The target was a bacterial DUF4274 domain-containing protein.

Target sequence: MSVGYILVNATLREQIAFRHLPASTKREIAGHPAAAAVVAWYLLEHPGDAIAFVNDHDDVWPFASGAFGDLSDYADLTDPVVADLIAAGILRDEGMGYVDEDDPTVFVRKLTNIWGSDDTVESGPHGST

Starting minibinder: QSFSDFLENDENAFIMLMMMMQMMPTLRRKKQEDGLSDEQILEALAKSFREEGLPVNADQVLEFLKRLGISKERFFKSLQ

The two are predicted to dock like this:
Amino acid sequence: MSVGYILVNATLREQIAFRHLPASTKREIAGHPAAAAVVAWYLLEHPGDAIAFVNDHDDVWPFASGAFGDLSDYADLTDPVVADLIAAGILRDEGMGYVDEDDPTVFVRKLTNIWGSDDTVESGPHGST
Amino acid sequence: QSFSDFLENDENAFIMLMMMMQMMPTLRRKKQEDGLSDEQILEALAKSFREEGLPVNADQVLEFLKRLGISKERFFKSLQ
């Protein structure tokens, strides 16, 4: 069974639940260009906050205070952070990749990370194989 | 191997993301309290990656950040 993760900010009582992104395991989060960008953007905005990944398989709350039961009060900042990344020109909104026909609140965004091939200096070794 | 191939391994990318999360308070303290330059901050982060067995240099840390959509300017602004 895959272990699901959310990012929790106990200082501000916020969370990144990866709403509308196909990312719930650490491999999916790290391997999905938009999900990874959301995490990185959020971390950079909150360099002094108490932040950790929290998973649905492990009941150990990683912060000095609070508990899993408090999460219902934590605002999910996934959508605002995606919006910031789009406004910054880092992600391109390509609409919806999947929409549940029976419940319009269940959908997956189609987002492209457009920074990876811009006019940056390419350095580092070429592959040897 | 190319650094792009290195990052396409989801485990390497997740480890780097997790380590960046762990290092942010230390990097902020080093910049604010110890007055480290931008280059020294990048090297400190790259060194932490290397201590965990990820053979990356400071330029590759910037490449990693850029693939996440993080400019050099924004990264250092976040440490102020």

No experiment stands behind the structures or binding outcomes described here; all are computed predictions.

## Design 1: M21I and R28H

In the binder's second helix, M21 lay against target L43, I51, A52 and F53, and R28 against target P47. In the M21I/R28H variant, predicted binding was stronger than in the starting design, and it became the baseline. I21 kept L43, I51 and F53, while H28 only grazed P47. The binder shifted, bringing its F14, L17 and M20 against target Y5, F53 and L43, respectively. The helix may have seated better, though neither mutation was tested alone.

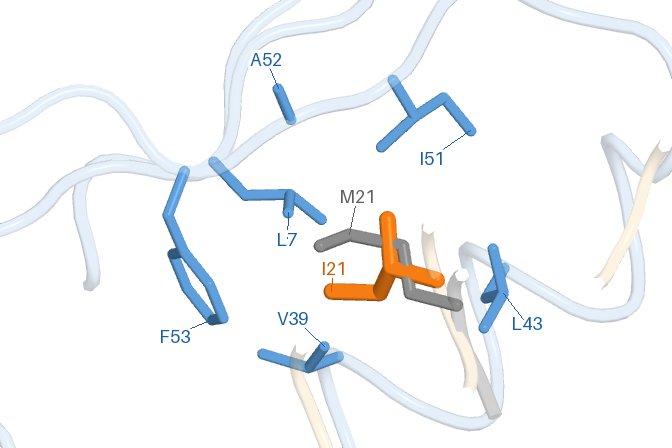
M21I near target L43, I51 and F53, with the old side chain gray, the new one orange and target residues blue. Dashes in these pictures mark polar contacts in a single prediction; the discussion ignores those that don't recur across predictions.

## Design 2: S78N

S78, in the binder's fifth helix, rested on target L44. The S78N variant's predicted affinity sank below the baseline. N78 kept that contact and added a hydrogen bond to the L44 backbone, which perhaps did not repay the cost of stripping water from a larger polar group.

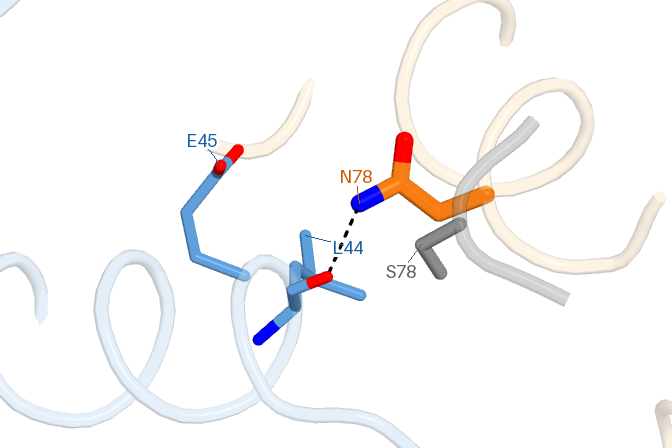
S78N beside target L44 and E45.

## Design 3: N12D, E52N and R74E

Binder N12 and E52 had no lasting target contacts, whereas R74 lay against target W41 and L44 and formed a salt bridge with E45. Introducing N12D, E52N and R74E weakened predicted binding greatly, and no reliable complex emerged. Charge reversal opposite E45 was the likeliest cause, although it was not isolated.

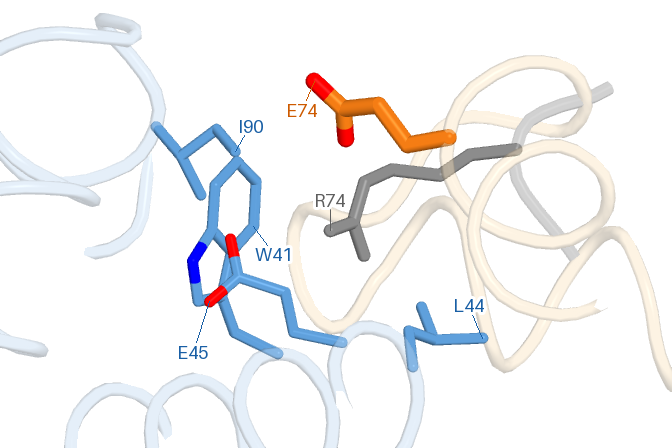
R74E near target W41, L44 and E45.

## Design 4: D34E

The binder was altered by D34E, at a second-helix position with no steady hold on the target. Its predicted grip stayed about as it was, and the baseline was retained. E34 also made no lasting contact and preserved the charge.

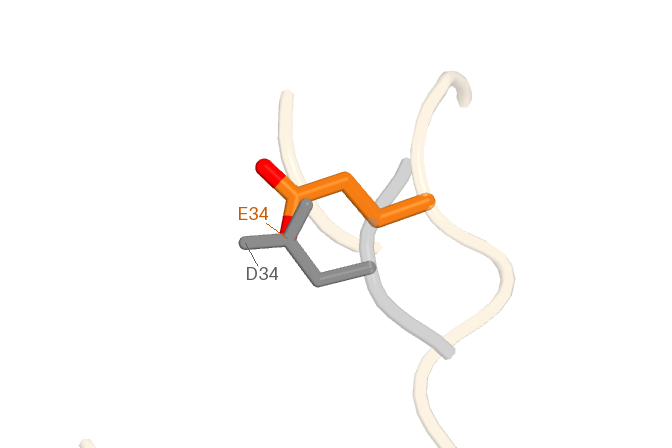
D34E, with no target residue close enough to draw.

## Design 5: A13G, L17I and M24K

Along the binder's second helix, A13 grazed target A30, L17 met V39 and F53, and M24 covered L43, L44 and P47. Together, A13G, L17I and M24K sharply weakened predicted binding, leaving the binder's placement uncertain. Glycine could have destabilized the helix, isoleucine altered the fit, or lysine brought charge onto a nonpolar patch.

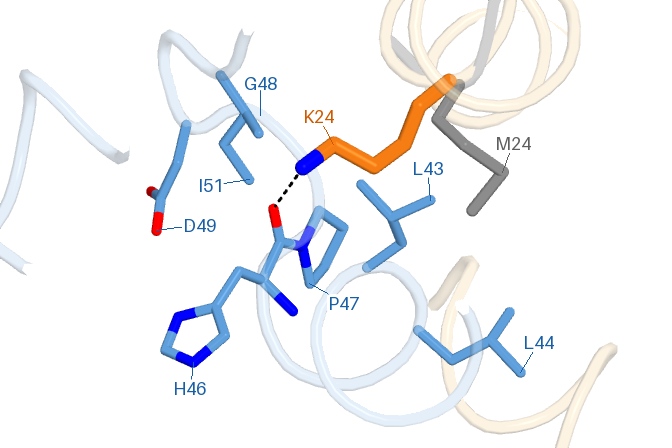
M24K near target L43, L44 and P47.

## Design 6: M24L, L68N and I70L

Binder M24 touched target L43, L44 and P47; L68, in the fourth helix, touched A36 and A40; and loop residue I70 touched A40 and L44. With M24L, L68N and I70L, the binding outlook was likely negative. L70 kept its partners, but L24 lost P47 and N68 lost A40. Binder L17 and M20 also lost contacts, suggesting a general loosening of the hydrophobic interface.

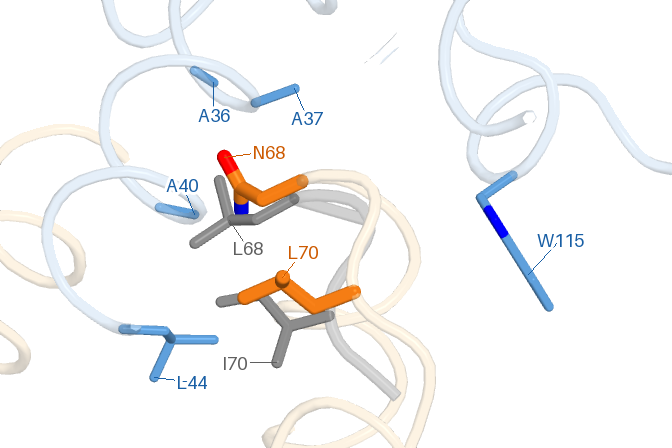
L68N and I70L near target A36, A40 and L44.

## Design 7: E11L, L17K and M18L

Binder E11 formed a salt bridge with target K26, L17 lay against V39 and F53, and M18 against F53. In the E11L/L17K/M18L variant, predicted binding was far weaker than in the baseline, with no dependable arrangement of the chains. L17K was a plausible culprit, since burying a charge against valine and phenylalanine is costly.

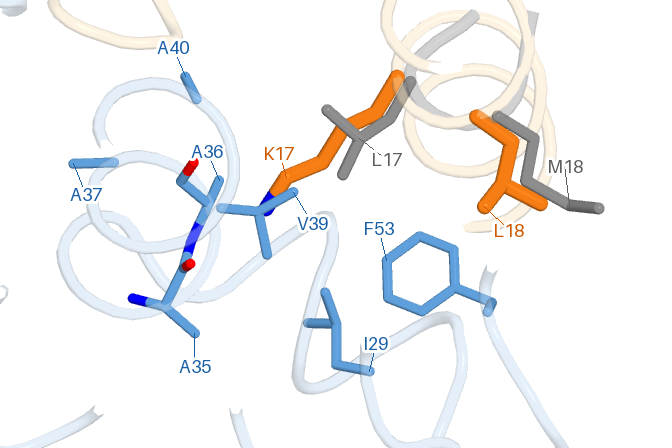
M18L and L17K near target V39 and F53, with the variant laid onto the earlier design's pose.

## Design 8: F75L

F75, in the binder's fifth helix, only brushed target L44. The F75L variant's predicted affinity stayed about level with the baseline, and it was not adopted. Leucine made the same marginal contact, so the aromatic ring apparently contributed little to recognition.

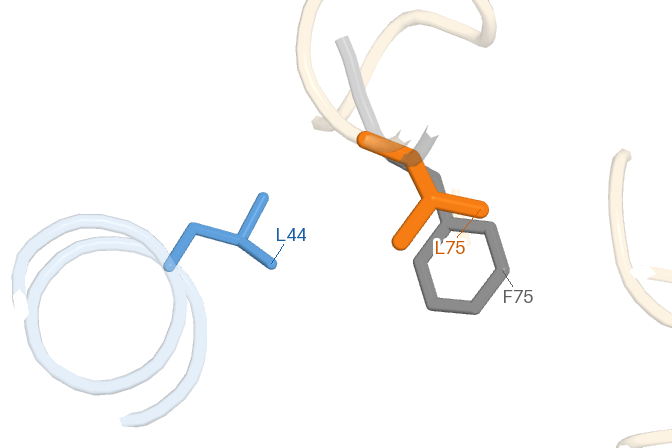
F75L beside target L44.

## Design 9: E11Q, L17K and M18Q

The binder's E11, paired with target K26, and its L17 and M18, both against F53, were changed again. Introducing E11Q, L17K and M18Q greatly weakened predicted binding, and the complex could not be modelled with confidence. Polar and nonpolar replacements at 11 and 18 had now fared alike, pointing to the shared L17K, though both designs also removed the salt bridge.

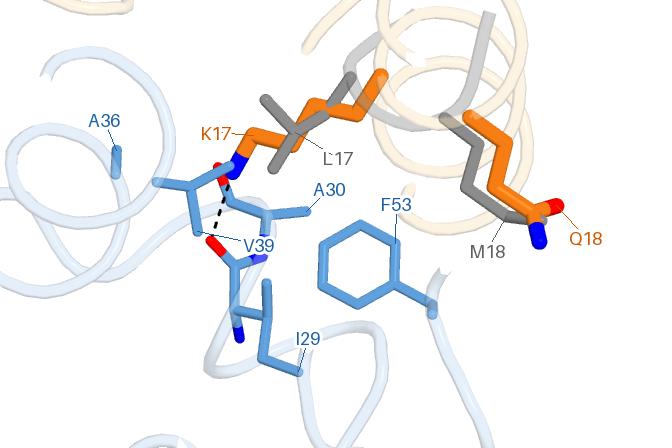
L17K and M18Q near target V39 and F53.

## Design 10: R74P

The binder was altered by R74P alone, replacing the arginine that met target W41, L44 and E45. Its predicted grip was greatly loosened, and no trustworthy binding mode remained. Proline can neither pair with E45 nor offer arginine's reach, and it may also have distorted the fifth helix.

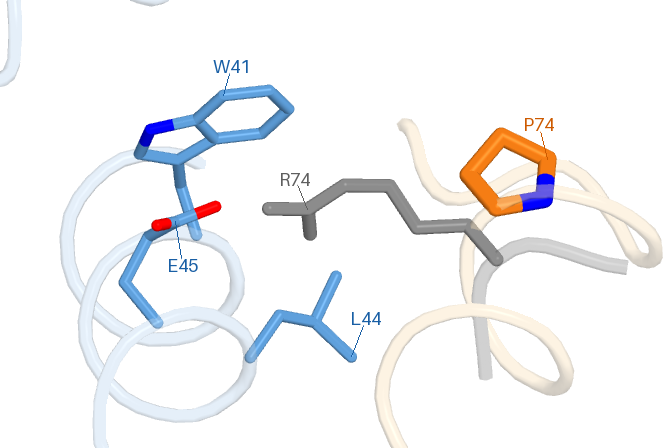
R74P near target W41, L44 and E45.

## Design 11: L17Y

Binder L17 sat against target V39 and F53. L17Y weakened predicted binding. Tyrosine kept both partners and reached I29 and A30, but binder M20 and M24 lost touch with target L43. The larger ring probably propped the helix away from the surface, gaining contacts locally at its neighbors' expense.

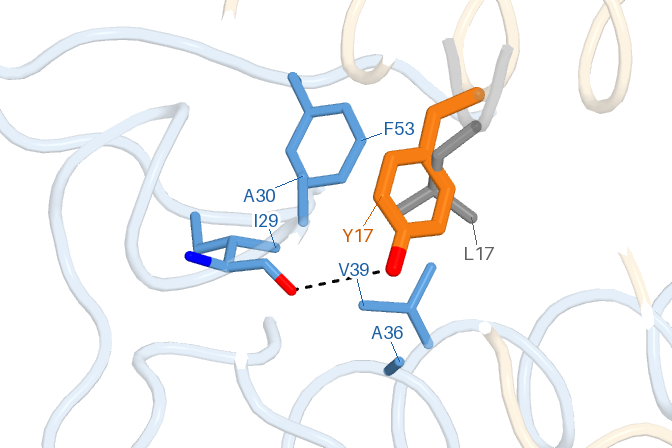
L17Y among target I29, A30, V39 and F53.

## Design 12: M24Y and P25I

Binder M24 covered target L43, L44 and P47, while P25 skimmed P47 and D49. For M24Y with P25I, the binding outlook was likely negative. Y24 retained the same partners, I25 brushed D49, A50 and I51, and binder E11 gained side-chain packing with K26. These contacts did not explain the decline.

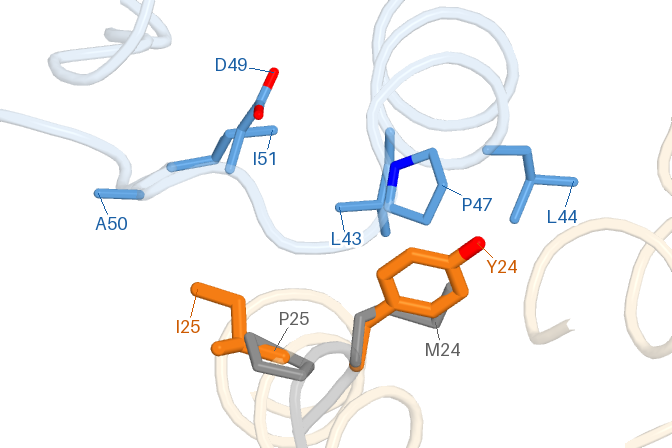
M24Y and P25I near target L43, L44, P47 and D49.

## Design 13: I21L, L68A and R74M

Binder I21 contacted target L43, I51 and F53; L68 contacted A36 and A40; and R74 engaged W41, L44 and E45. In the I21L/L68A/R74M variant, predicted binding was far weaker than in the baseline, and no convincing complex formed. Loss of the E45 salt bridge fitted all the replacements tried at 74, but altered packing at 21 and 68 could also have mattered.

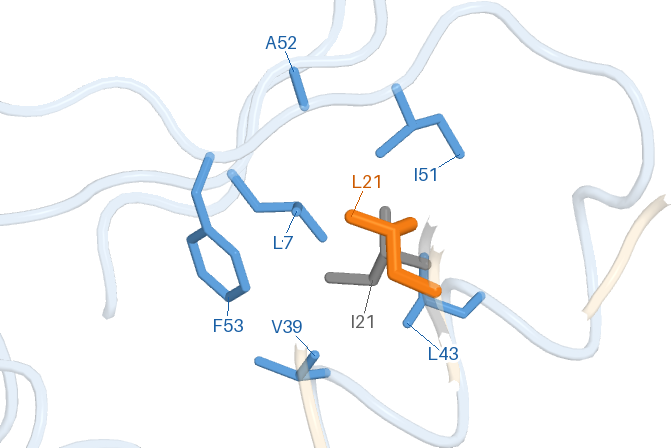
I21L near target L43, I51 and F53.

## Design 14: N12D, L54N and S78A

Binder N12 and L54 had no persistent target contacts, and S78 touched target L44. The N12D/L54N/S78A variant's predicted affinity stayed roughly level with the baseline, which was kept. A78 still met L44, and binder R67 settled against G116. Position 78 seemed to need a small side chain more than a hydroxyl, and N12D now looked an unlikely cause of design 3's decline.

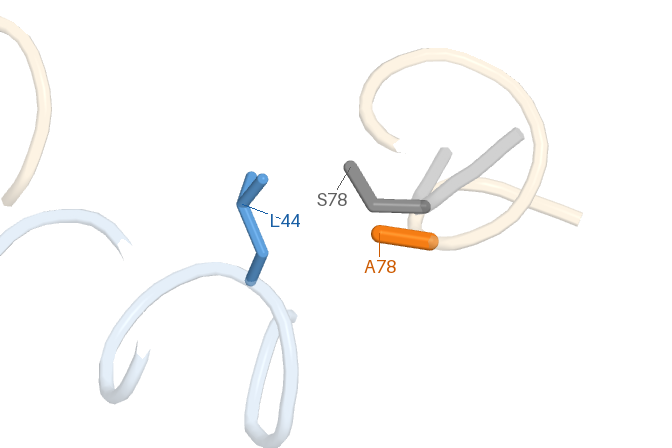
S78A beside target L44.

## Design 15: I21W

Binder I21 nestled among target L43, I51 and F53. Introducing I21W weakened predicted binding. Tryptophan kept L43 and I51 and hydrogen-bonded to the L43 backbone, but lost F53. The binder shifted, separating its F14, L17 and M20 from target A30, F53 and L43, respectively. The indole was probably too bulky for this site.

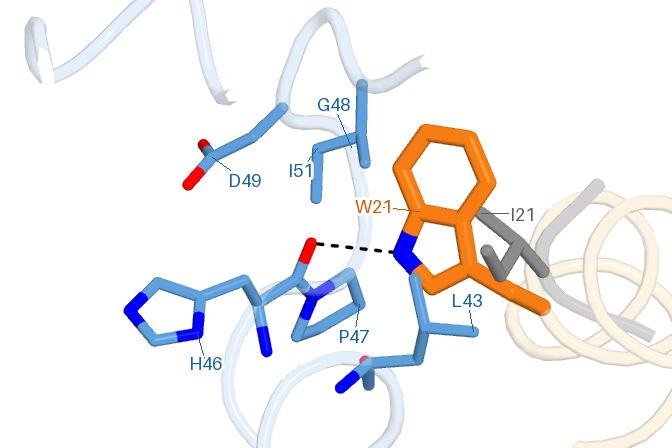
I21W near target L43 and I51, with the old binder laid onto the new pose.

## Design 16: D10P

The binder was altered by D10P, replacing an aspartate that lay against target R27 and formed a salt bridge with it. Its predicted grip was tightened, and this became the baseline. P10 stayed against R27 without the charge pairing. Proline is often welcome at the beginning of a helix and may have steadied the second helix, while an exposed salt bridge may have been worth little.

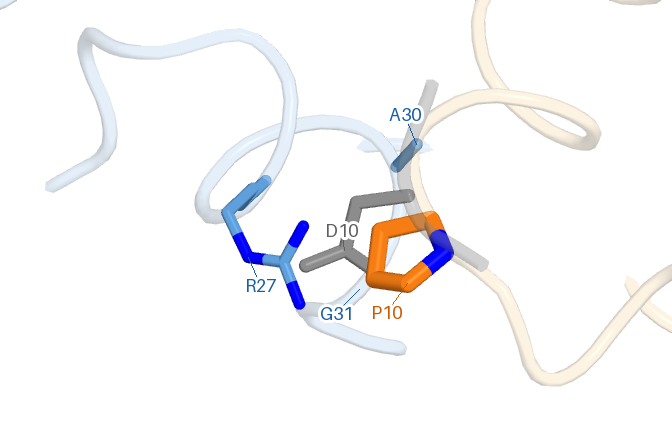
D10P near target R27, A30 and G31.

## Design 17: D59E, R67Y and S71P

Binder D59 made no steady target contact, R67 grazed target N113 and G116, and loop residue S71 touched W115. Together, D59E, R67Y and S71P strengthened predicted binding and were carried forward. E59 remained uninvolved, Y67 hydrogen-bonded to the A30 backbone, and P71 met both I90 and W115. The new bond or a stiffer, better-packed loop may have outweighed the loss of binder E11's salt bridge with K26 and M20's contact with A40.

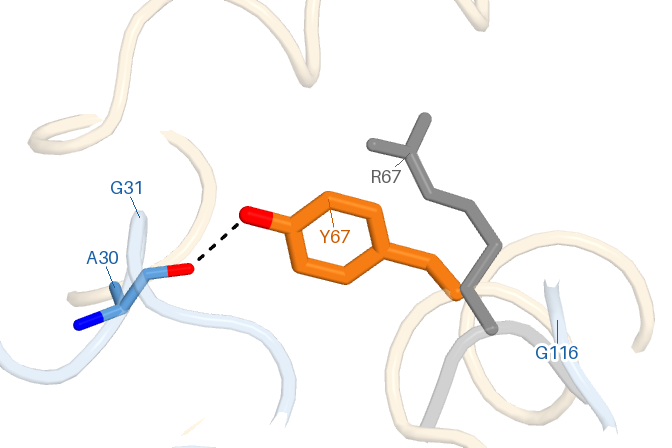
R67Y near target A30, G31 and G116.

## Design 18: M18E, D38N and Q60D

Binder M18 rested on target F53, while D38 and Q60 had no lasting partners on the target. With M18E, D38N and Q60D, the binding outlook was likely positive, and the variant became the baseline. E18 only skimmed F53, N38 and D60 stayed uninvolved, and binder E11 gained contact with R27. The contacts offered no clear explanation, but position 18 evidently did not have to be hydrophobic.

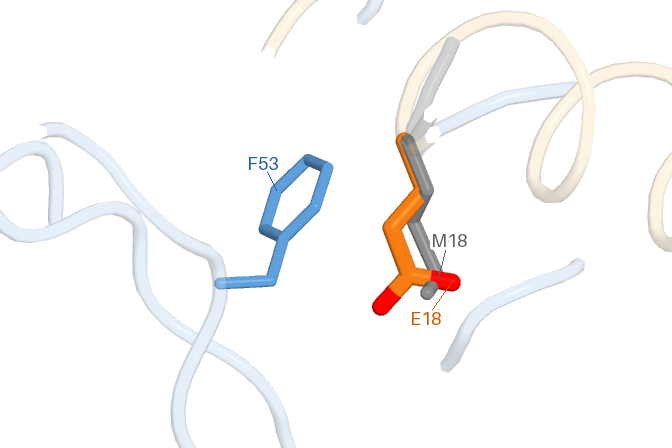
M18E beside target F53.

## Design 19: M23E, T26V and N57T

Binder M23 and T26, in the second helix, and loop residue N57 all lacked steady target contacts. In the M23E/T26V/N57T variant, predicted binding was about as strong as in the baseline, which was retained. The new side chains likewise made none, probably explaining the indifference.

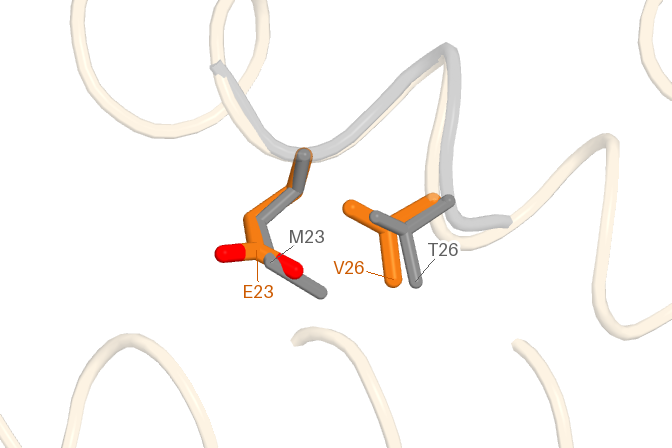
M23E and T26V, with no target residue close enough to draw.

## What the predictions favored

Design 18 was the best overall, with a confidently modelled interface and far stronger predicted binding than the start. It carried D10P, M18E, M21I, R28H, D38N, D59E, Q60D, R67Y and S71P.

Final sequence: QSFSDFLENPENAFIMLEMMIQMMPTLHRKKQEDGLSNEQILEALAKSFREEGLPVNAEDVLEFLKYLGIPKERFFKSLQ

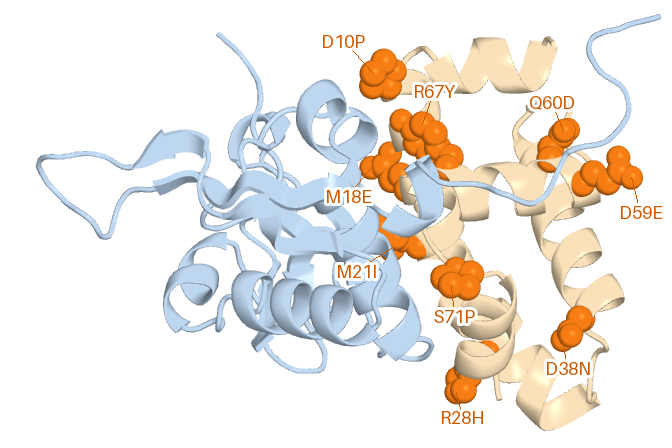
The final complex, with the target pale blue, the binder pale orange and side chains that differ from the start as orange spheres.

The predictions favored a hydrophobic face on the binder's second helix: F14 against target Y5, K26, I29, A30 and F53, and L17, M20, I21 and M24 along target V39, L43, P47, I51 and F53. Medium-sized aliphatic side chains suited 17 and 21, and no design replacing M24 did as well. Binder L68 and I70 continued this surface over target A40 and L44, with R74 beside W41 and paired with E45.

At the margins, the predictions favored proline at binder position 10 and a small residue at 78. Tyrosine at 67, proline at 71 and glutamate at 18 appeared in improved designs, though only alongside other mutations. The changes to avoid were large aromatic rings at 17 or 21, loss of R74 and, less certainly, lysine at 17 or 24 and smaller or polar residues at 68. An added hydrogen bond did not by itself improve predicted binding, especially when it came at the expense of the hydrophobic fit.